# Shaping a minibinder for a molybdopterin synthase subunit

The target is the molybdopterin synthase sulfur carrier subunit from Gammaproteobacteria.

Target sequence: MIKVLFFGQLKDQVQTGSIEVAQSVEDVANLKKTLVLYHPQWSEYLSADSTLVAVNQTIGNENTLLTDGDEVAFFPPVTGG

Starting binder: HKYSENEIRALRKSTPFQIFHRLLRQLYREIRRDPGRARELERQADSIIEAFTDEFPEEIIEAIVEEALQ

Predicted structure:
Amino acid sequence: MIKVLFFGQLKDQVQTGSIEVAQSVEDVANLKKTLVLYHPQWSEYLSADSTLVAVNQTIGNENTLLTDGDEVAFFPPVTGG
Amino acid sequence: HKYSENEIRALRKSTPFQIFHRLLRQLYREIRRDPGRARELERQADSIIEAFTDEFPEEIIEAIVEEALQ
């Protein structure tokens, strides 16, 4: 189970502060694809170039590996929007 | 308005607070270690600060930023 958190404007855009993902995901990129699969309207907000990510309270990236019990936080992109 | 010691203690244990504080500390540490990436890393830090402006009062935001810079 992966716990996913959304902060800032992203939280408003996805209309929730958190979601749990029971599916097995290998890394952040795979997690994003899984989230978009079940929530297609999120694709605009979760693109690789538009989001900042932290895994277990440490800055990560698309290739950061994930395991059961991990906490993944997404933030709005660094570029103004 | 002032927050009680108990309210501040509870706030500092919260997941949003811990994420904000730890990420800013990491980013500012990396800025000091890698001047060539400083402008990019500063933009990331500013984006994170902006993301948390609705989570905490301004005085708490300022305190967290000050602590992270140390």
């Amino acid at each position: 189970m992966i716990k996913v958190l959304f902060f800032g404007q992203l939280k408003d855009q996805v209309q929730t502060g958190s979601i749990e993902v029971a599916q097995s995901v290998e890394d952040v990129a795979n997690l994003k694809k899984t989230l978009v699969l079940y929530h297609p309207q999120w694709s605009e907000y979760l693109s690789a170039d538009s989001t900042l990510v932290a895994v277990n309270q440490t800055i990560g990236n698309e290739n950061t590996l994930l395991t059961d019990g991990d906490e993944v936080a997404f933030f709005p992109p660094v570029t103004g929007g | 308005h002032k927050y009680s010691e108990n309210e501040i203690r509870a706030l500092r244990k919260s997941t949003p607070f811990q994420i904000f504080h730890r990420l800013l500390r990491q980013l500012y540490r990396e800025i000091r270690r890698d001047p060539g990436r400083a402008r990019e890393l500063e933009r990331q830090a500013d984006s994170i600060i902006e993301a948390f402006t609705d989570e905490f009062p301004e005085e708490i935001i300022e305190a967290i930023v000050e602590e992270a810079l140390q």

Every structure and outcome here is a computed prediction, and none rests on a binding measurement.

## The binder's second and third helices

Q: Binder Glu55, in helix 3, rests against target Phe7 and forms a salt bridge with target Lys11. What does the mutation E55G do?

A: It is predicted to be damaging, so the starting design remains the reference, the best design so far. The variant cannot be placed on the target with confidence. Glycine has no side chain to pair with the lysine, and it may also loosen the helix.

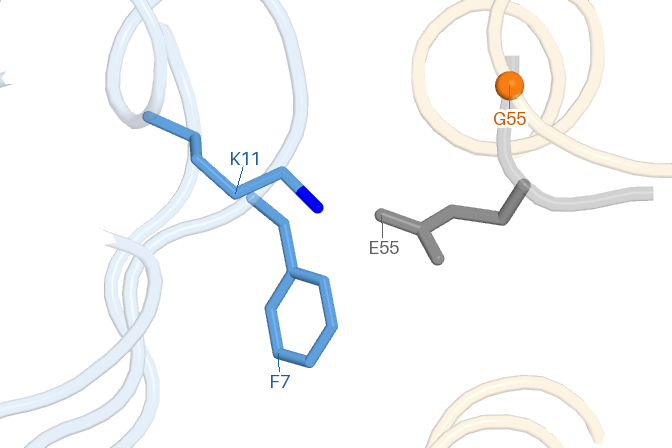
E55G laid onto the earlier design's pose, with the old side chain gray, the new residue orange, and target Phe7 and Lys11 blue. Throughout, dashed lines are the polar contacts of just the one model drawn; the text counts only contacts that most of the models share.

Q: In helix 2, binder Leu23 touches target Ala54, Thr58, Ile59 and Phe75. How does L23V fare?

A: It is predicted to stabilize the complex and becomes the reference. Valine keeps only target Ile59, but binder Ile19 now reaches target Ala73, and binder Ile48 reaches target Phe75. A shorter side chain may let its neighbors settle closer.

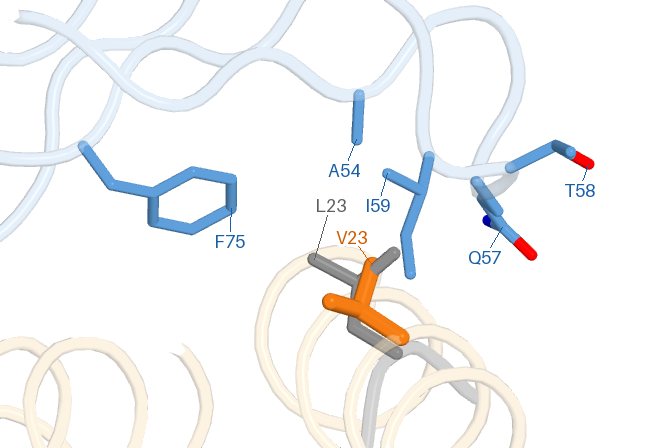
L23V with target Ala54, Thr58, Ile59 and Phe75.

Q: Binder Phe52, in helix 3, meets the rings of target Phe7 and Phe75. What happens when F52Y adds a hydroxyl?

A: The variant is inferior by the score. Tyrosine touches the same rings, but binder Ala51 loses its backbone hydrogen bond to target Gly8, and binder Glu55 leaves target Phe7. Accommodating the hydroxyl may nudge the helix out of position.

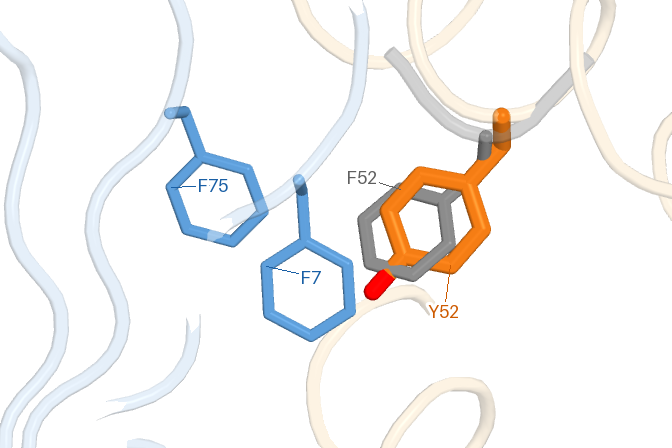
F52Y beside target Phe7 and Phe75.

Q: Besides that backbone bond, binder Ala51 contacts target Phe7 and Pro76. What follows from A51L?

A: This step is predicted to destabilize the complex. Leucine touches target Phe7, Gly8, Phe75 and Pro76, but the backbone bond disappears, and binder Ile19, Gln44 and Glu55 part from target Ala73, Leu52 and Phe7, respectively. The added bulk probably props the surfaces apart.

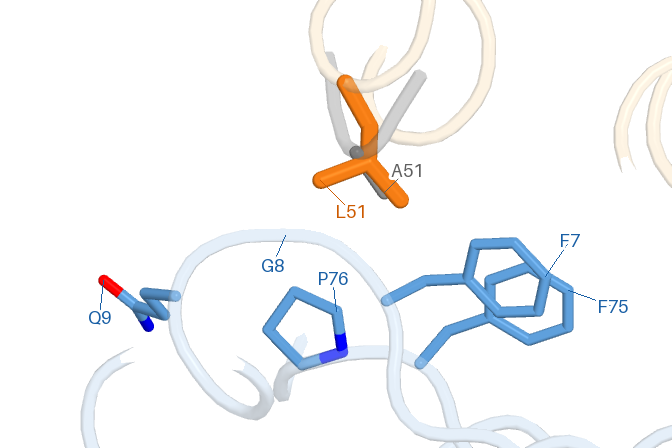
A51L among target Phe7, Gly8, Phe75 and Pro76.

Q: Binder Val23 leans on target Ile59. What comes of trimming it with V23A?

A: The result is inferior to the reference by the score. Alanine still touches the isoleucine, though it presumably fills the space beside it less completely.

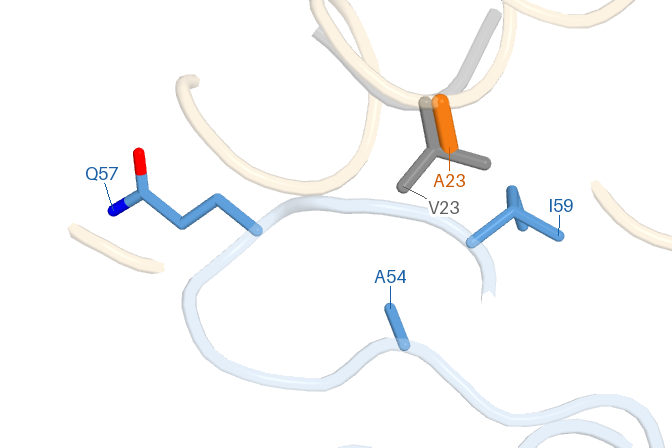
V23A near target Ala54, Gln57 and Ile59.

Q: Binder Arg22, in helix 2, lies against target Gln57. How does R22L compare?

A: The mutation is predicted to be damaging. Leucine keeps the same partner, so the contacts leave this unexplained. Arginine may be a better match for glutamine's polar amide.

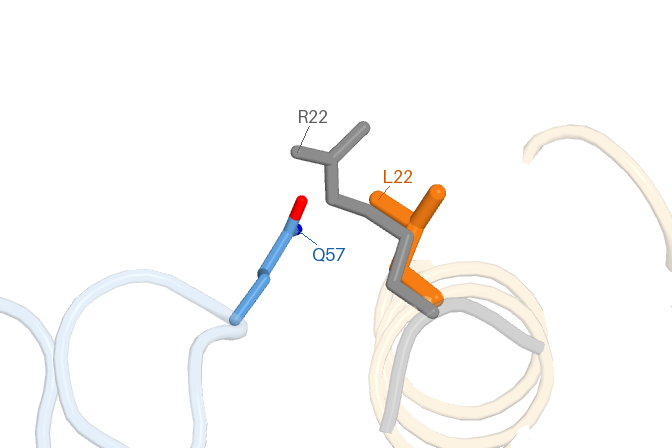
R22L next to target Gln57.

Q: What if F52D puts an acid where binder Phe52 meets target Phe7 and Phe75?

A: It is predicted to destabilize the complex. Aspartate keeps target Phe7 and hydrogen-bonds to the backbone of target Gly8, but loses target Phe75. Other contacts shift: binder Ile19 and Val23 gain target Leu5 and Phe75, respectively, while binder Ala51 loses its backbone bond. A small, charged group is probably a poor substitute for a ring on this aromatic patch.

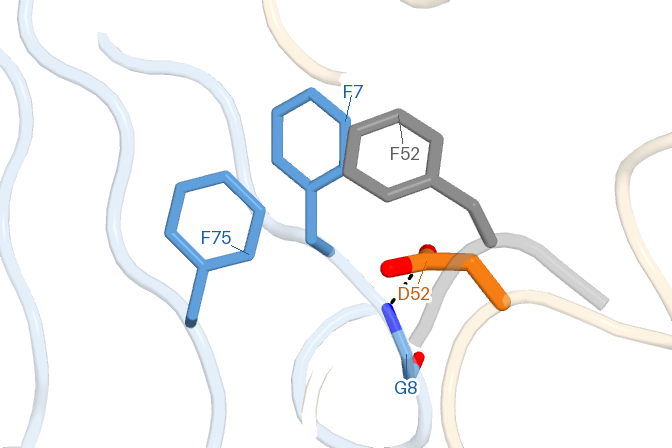
F52D with target Phe7, Gly8 and Phe75.

## The first helix and the flanks of the interface

Q: Binder Arg9, in helix 1, has no lasting contact with the target. What does reversing its charge with R9E do?

A: The mutation is predicted to be tolerated, with about the same result as the reference, and is not carried forward. Glutamate finds no regular partner either, which likely explains why the charge matters little.

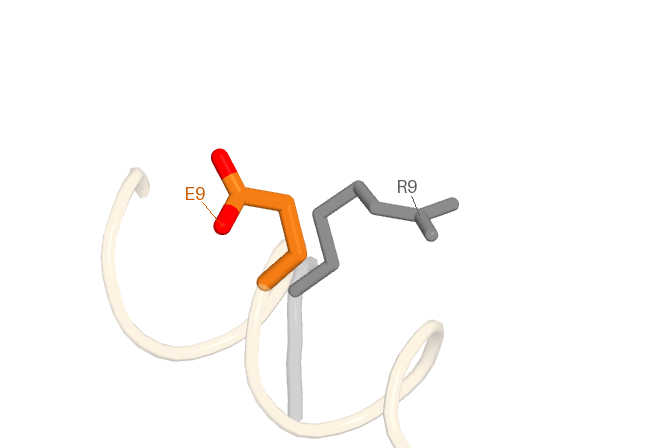
R9E, with no target residue close enough to draw.

Q: Binder Glu55 touches target Phe7 and pairs with the charge of target Lys11. How does E55Y turn out?

A: By the score, it is inferior. Tyrosine still meets the phenylalanine, but a hydrogen bond to the lysine replaces the salt bridge. Together with the glycine result, this suggests that the negative charge is useful here.

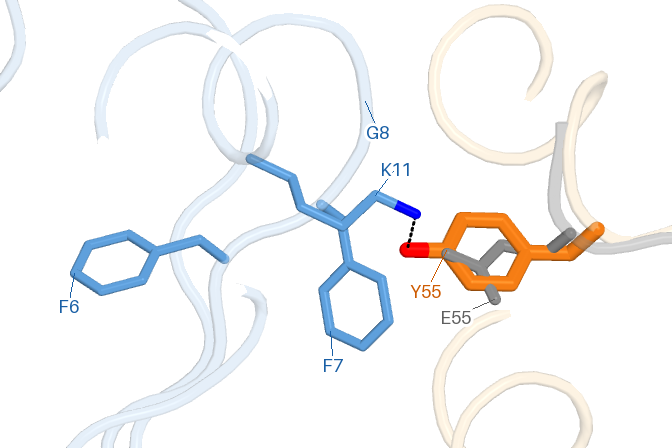
E55Y near target Phe6, Phe7, Gly8 and Lys11.

Q: Binder Gln44, in helix 3, sits against target Leu52. What is the effect of Q44M?

A: It is predicted to be advantageous and joins L23V in the reference. Methionine contacts both Leu52 and Val78 of the target, although binder Ala51 slips off target Pro76. A flexible, nonpolar chain plausibly suits these hydrophobic partners better than an amide does.

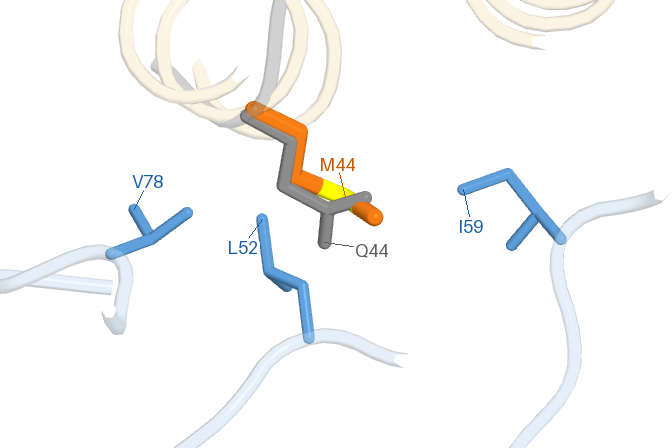
Q44M with target Leu52, Ile59 and Val78.

## Around the target's aromatic patch

Q: Binder Ile19, in helix 2, nestles against target Phe7, Ala73 and Phe75. What does I19R bring?

A: It is predicted to be severely damaging, and no reliable arrangement of the complex emerges. Burying a long, charged side chain against this nonpolar surface is likely to be costly.

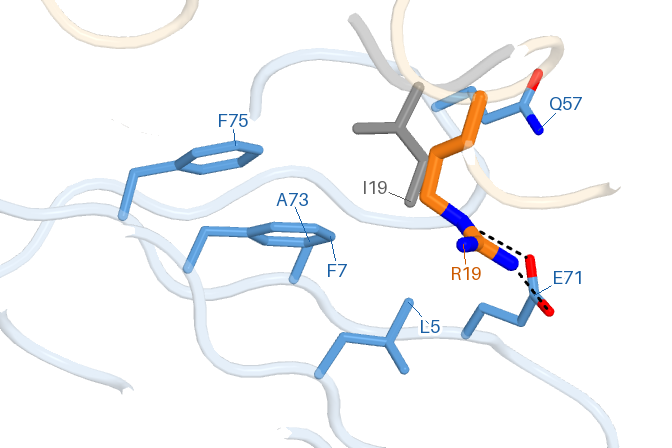
I19R with target Phe7, Glu71, Ala73 and Phe75.

Q: And if I19M offers methionine to those same partners of binder Ile19?

A: This variant is inferior by the score. Methionine keeps them all and adds target Gln57, which loses its hydrogen bond with binder Gln18. Hydrophobicity alone seems insufficient, and isoleucine's compact, branched shape may fit better.

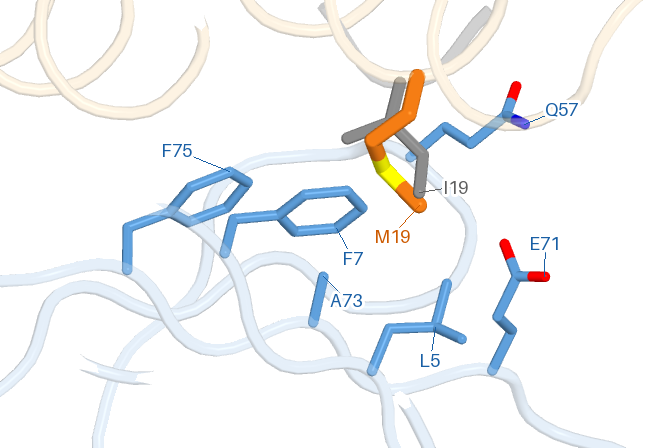
I19M with target Phe7, Gln57, Ala73 and Phe75.

Q: F52W enlarges the ring of binder Phe52, which contacts target Phe7 and Phe75. What results?

A: The mutation is predicted to destabilize the complex greatly. Tryptophan holds no consistent contact with the target. Binder Ile19 and Ala51 gain target Gln57 and Pro76, respectively, but the hydrogen bonds from binder Gln18 and Ala51 vanish. The double ring is probably too large for a site that suits phenylalanine in both size and polarity.

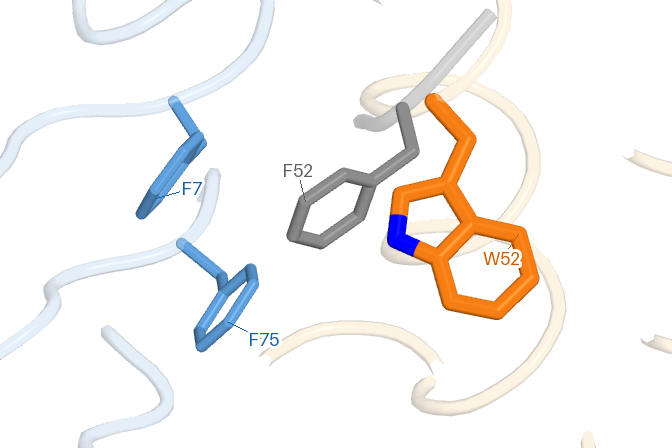
F52W beside target Phe7 and Phe75.

Q: Binder Pro16, in helix 2, also touches target Phe7. How does the design respond to P16V?

A: This step is predicted to be damaging. Valine touches the same ring, so the contacts offer no explanation. Proline's rigidity may help shape this part of the helix.

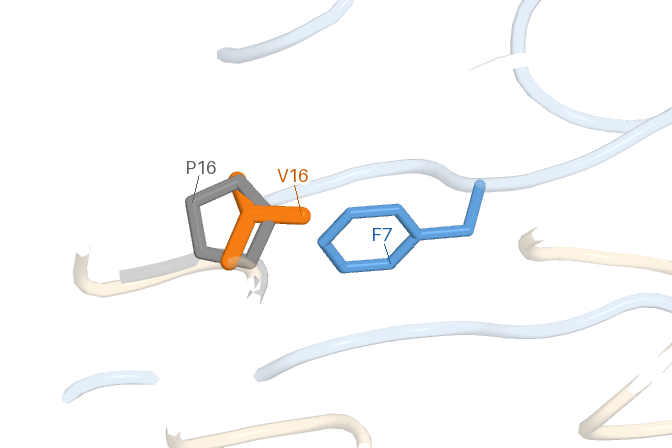
P16V next to target Phe7.

Q: Binder Phe20, in helix 2, makes no sustained contact with the target. What does F20M do?

A: The variant is superior by the score and becomes the reference, retaining L23V and Q44M. Methionine has no regular target partner either, while binder Ile19 trades target Ala73 for Gln57. The effect may be indirect, perhaps through packing within the binder.

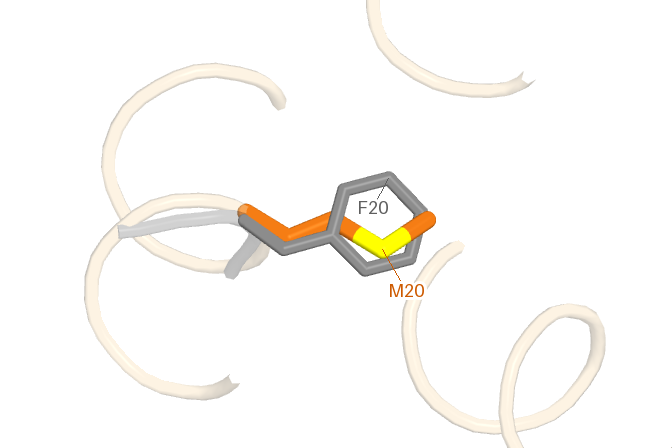
F20M, with no target residue near enough to show.

## Facing target Leu52, Ile59 and Val78

Q: Binder Ser47, in helix 3, lies against target Val78. What happens with S47Q?

A: It is predicted to destabilize the complex. Glutamine reaches target Leu52, Pro76, Pro77 and Val78 and hydrogen-bonds to the backbone of that Pro76, while binder Gln26 gains target Thr58. These gains do not explain the outcome, though confining a longer polar chain could cost more than it returns.

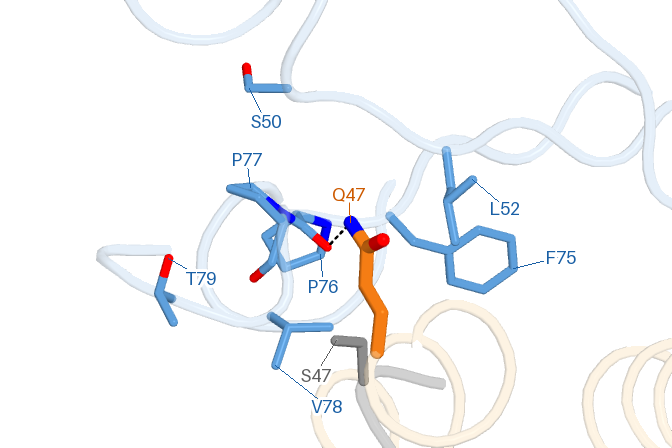
S47Q among target Leu52, Pro76, Pro77 and Val78.

Q: Binder Val23 still contacts target Ile59. How does V23A fare now that the binder carries Met20 and Met44?

A: Again it is inferior by the score. Alanine keeps the isoleucine, but binder Ile48 loses target Leu52 and Phe75, and binder Gln18 loses its hydrogen bond to target Gln57. Valine seems to offer a useful size between alanine and leucine.

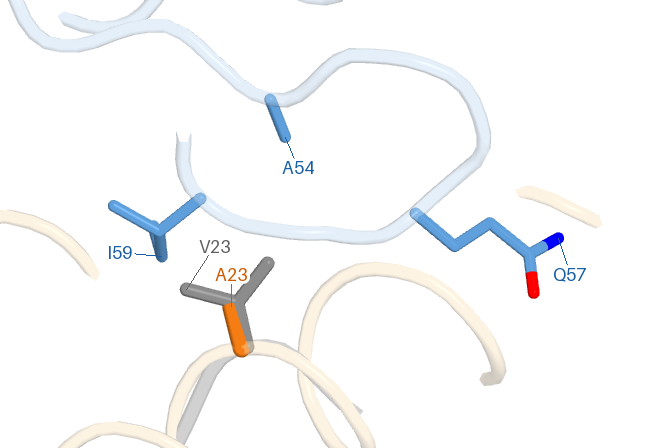
V23A with target Ala54, Gln57 and Ile59.

Q: Binder Met44 spans target Leu52 and Val78. Where does M44W lead?

A: The mutation is predicted to be damaging. Tryptophan keeps both partners and adds target Thr51, and binder Ala51 regains target Pro76. The contacts reveal no cause, but a rigid ring may adapt to this surface less well than methionine.

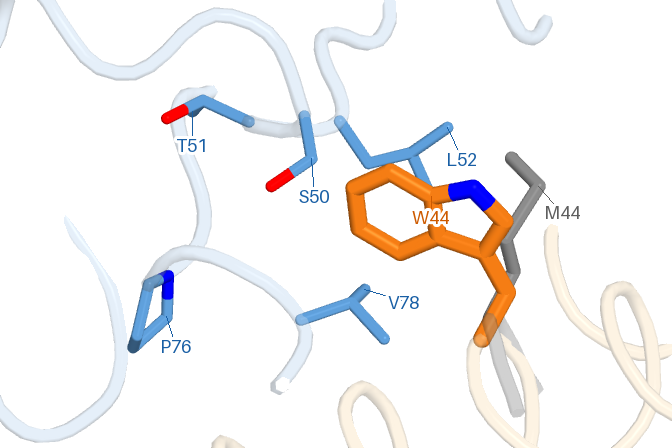
M44W near target Thr51, Leu52, Pro76 and Val78.

## The interface as a whole

The best design carries F20M/L23V/Q44M. It is far superior to the start by the score, and its interface is predicted with confidence.

Final binder: HKYSENEIRALRKSTPFQIMHRVLRQLYREIRRDPGRARELERMADSIIEAFTDEFPEEIIEAIVEEALQ

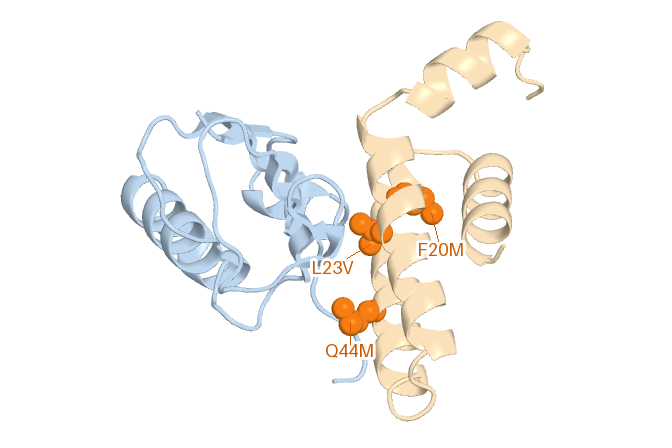
The final complex, with the target pale blue, the binder pale orange, and the side chains changed by F20M/L23V/Q44M as orange spheres.

The predictions favor a closely fitted nonpolar surface over target Phe7 and Phe75, supplied by binder Pro16, Ile19, Ile48, Ala51 and Phe52. Among the residues tried, binder position 19 prefers a branched hydrophobe and 52 a plain phenyl ring, while 51 does better small, keeping its backbone bond to target Gly8. Binder Val23 and Leu27 cover target Ile59, and flexible binder Met44 suits target Leu52 and Val78. Serine is preferred at binder position 47, and methionine at 20 despite its lack of direct contact.

Polar contacts border this core in the model. Binder Gln18 and Arg22 hydrogen-bond to target Gln57, and binder Gln26 to the backbone of target Ile59. Binder Asp54 and Glu55 form salt bridges with target Lys11, although the former also lies near the like charge of target Asp12.

The predictions argue against charge at binder positions 19 and 52, loss of the acid at 55, alanine at 23, and extra bulk at 47, 51 or 52, or beyond methionine at 44. They favor side chains sized to their sites, even where a larger one would touch more of the target.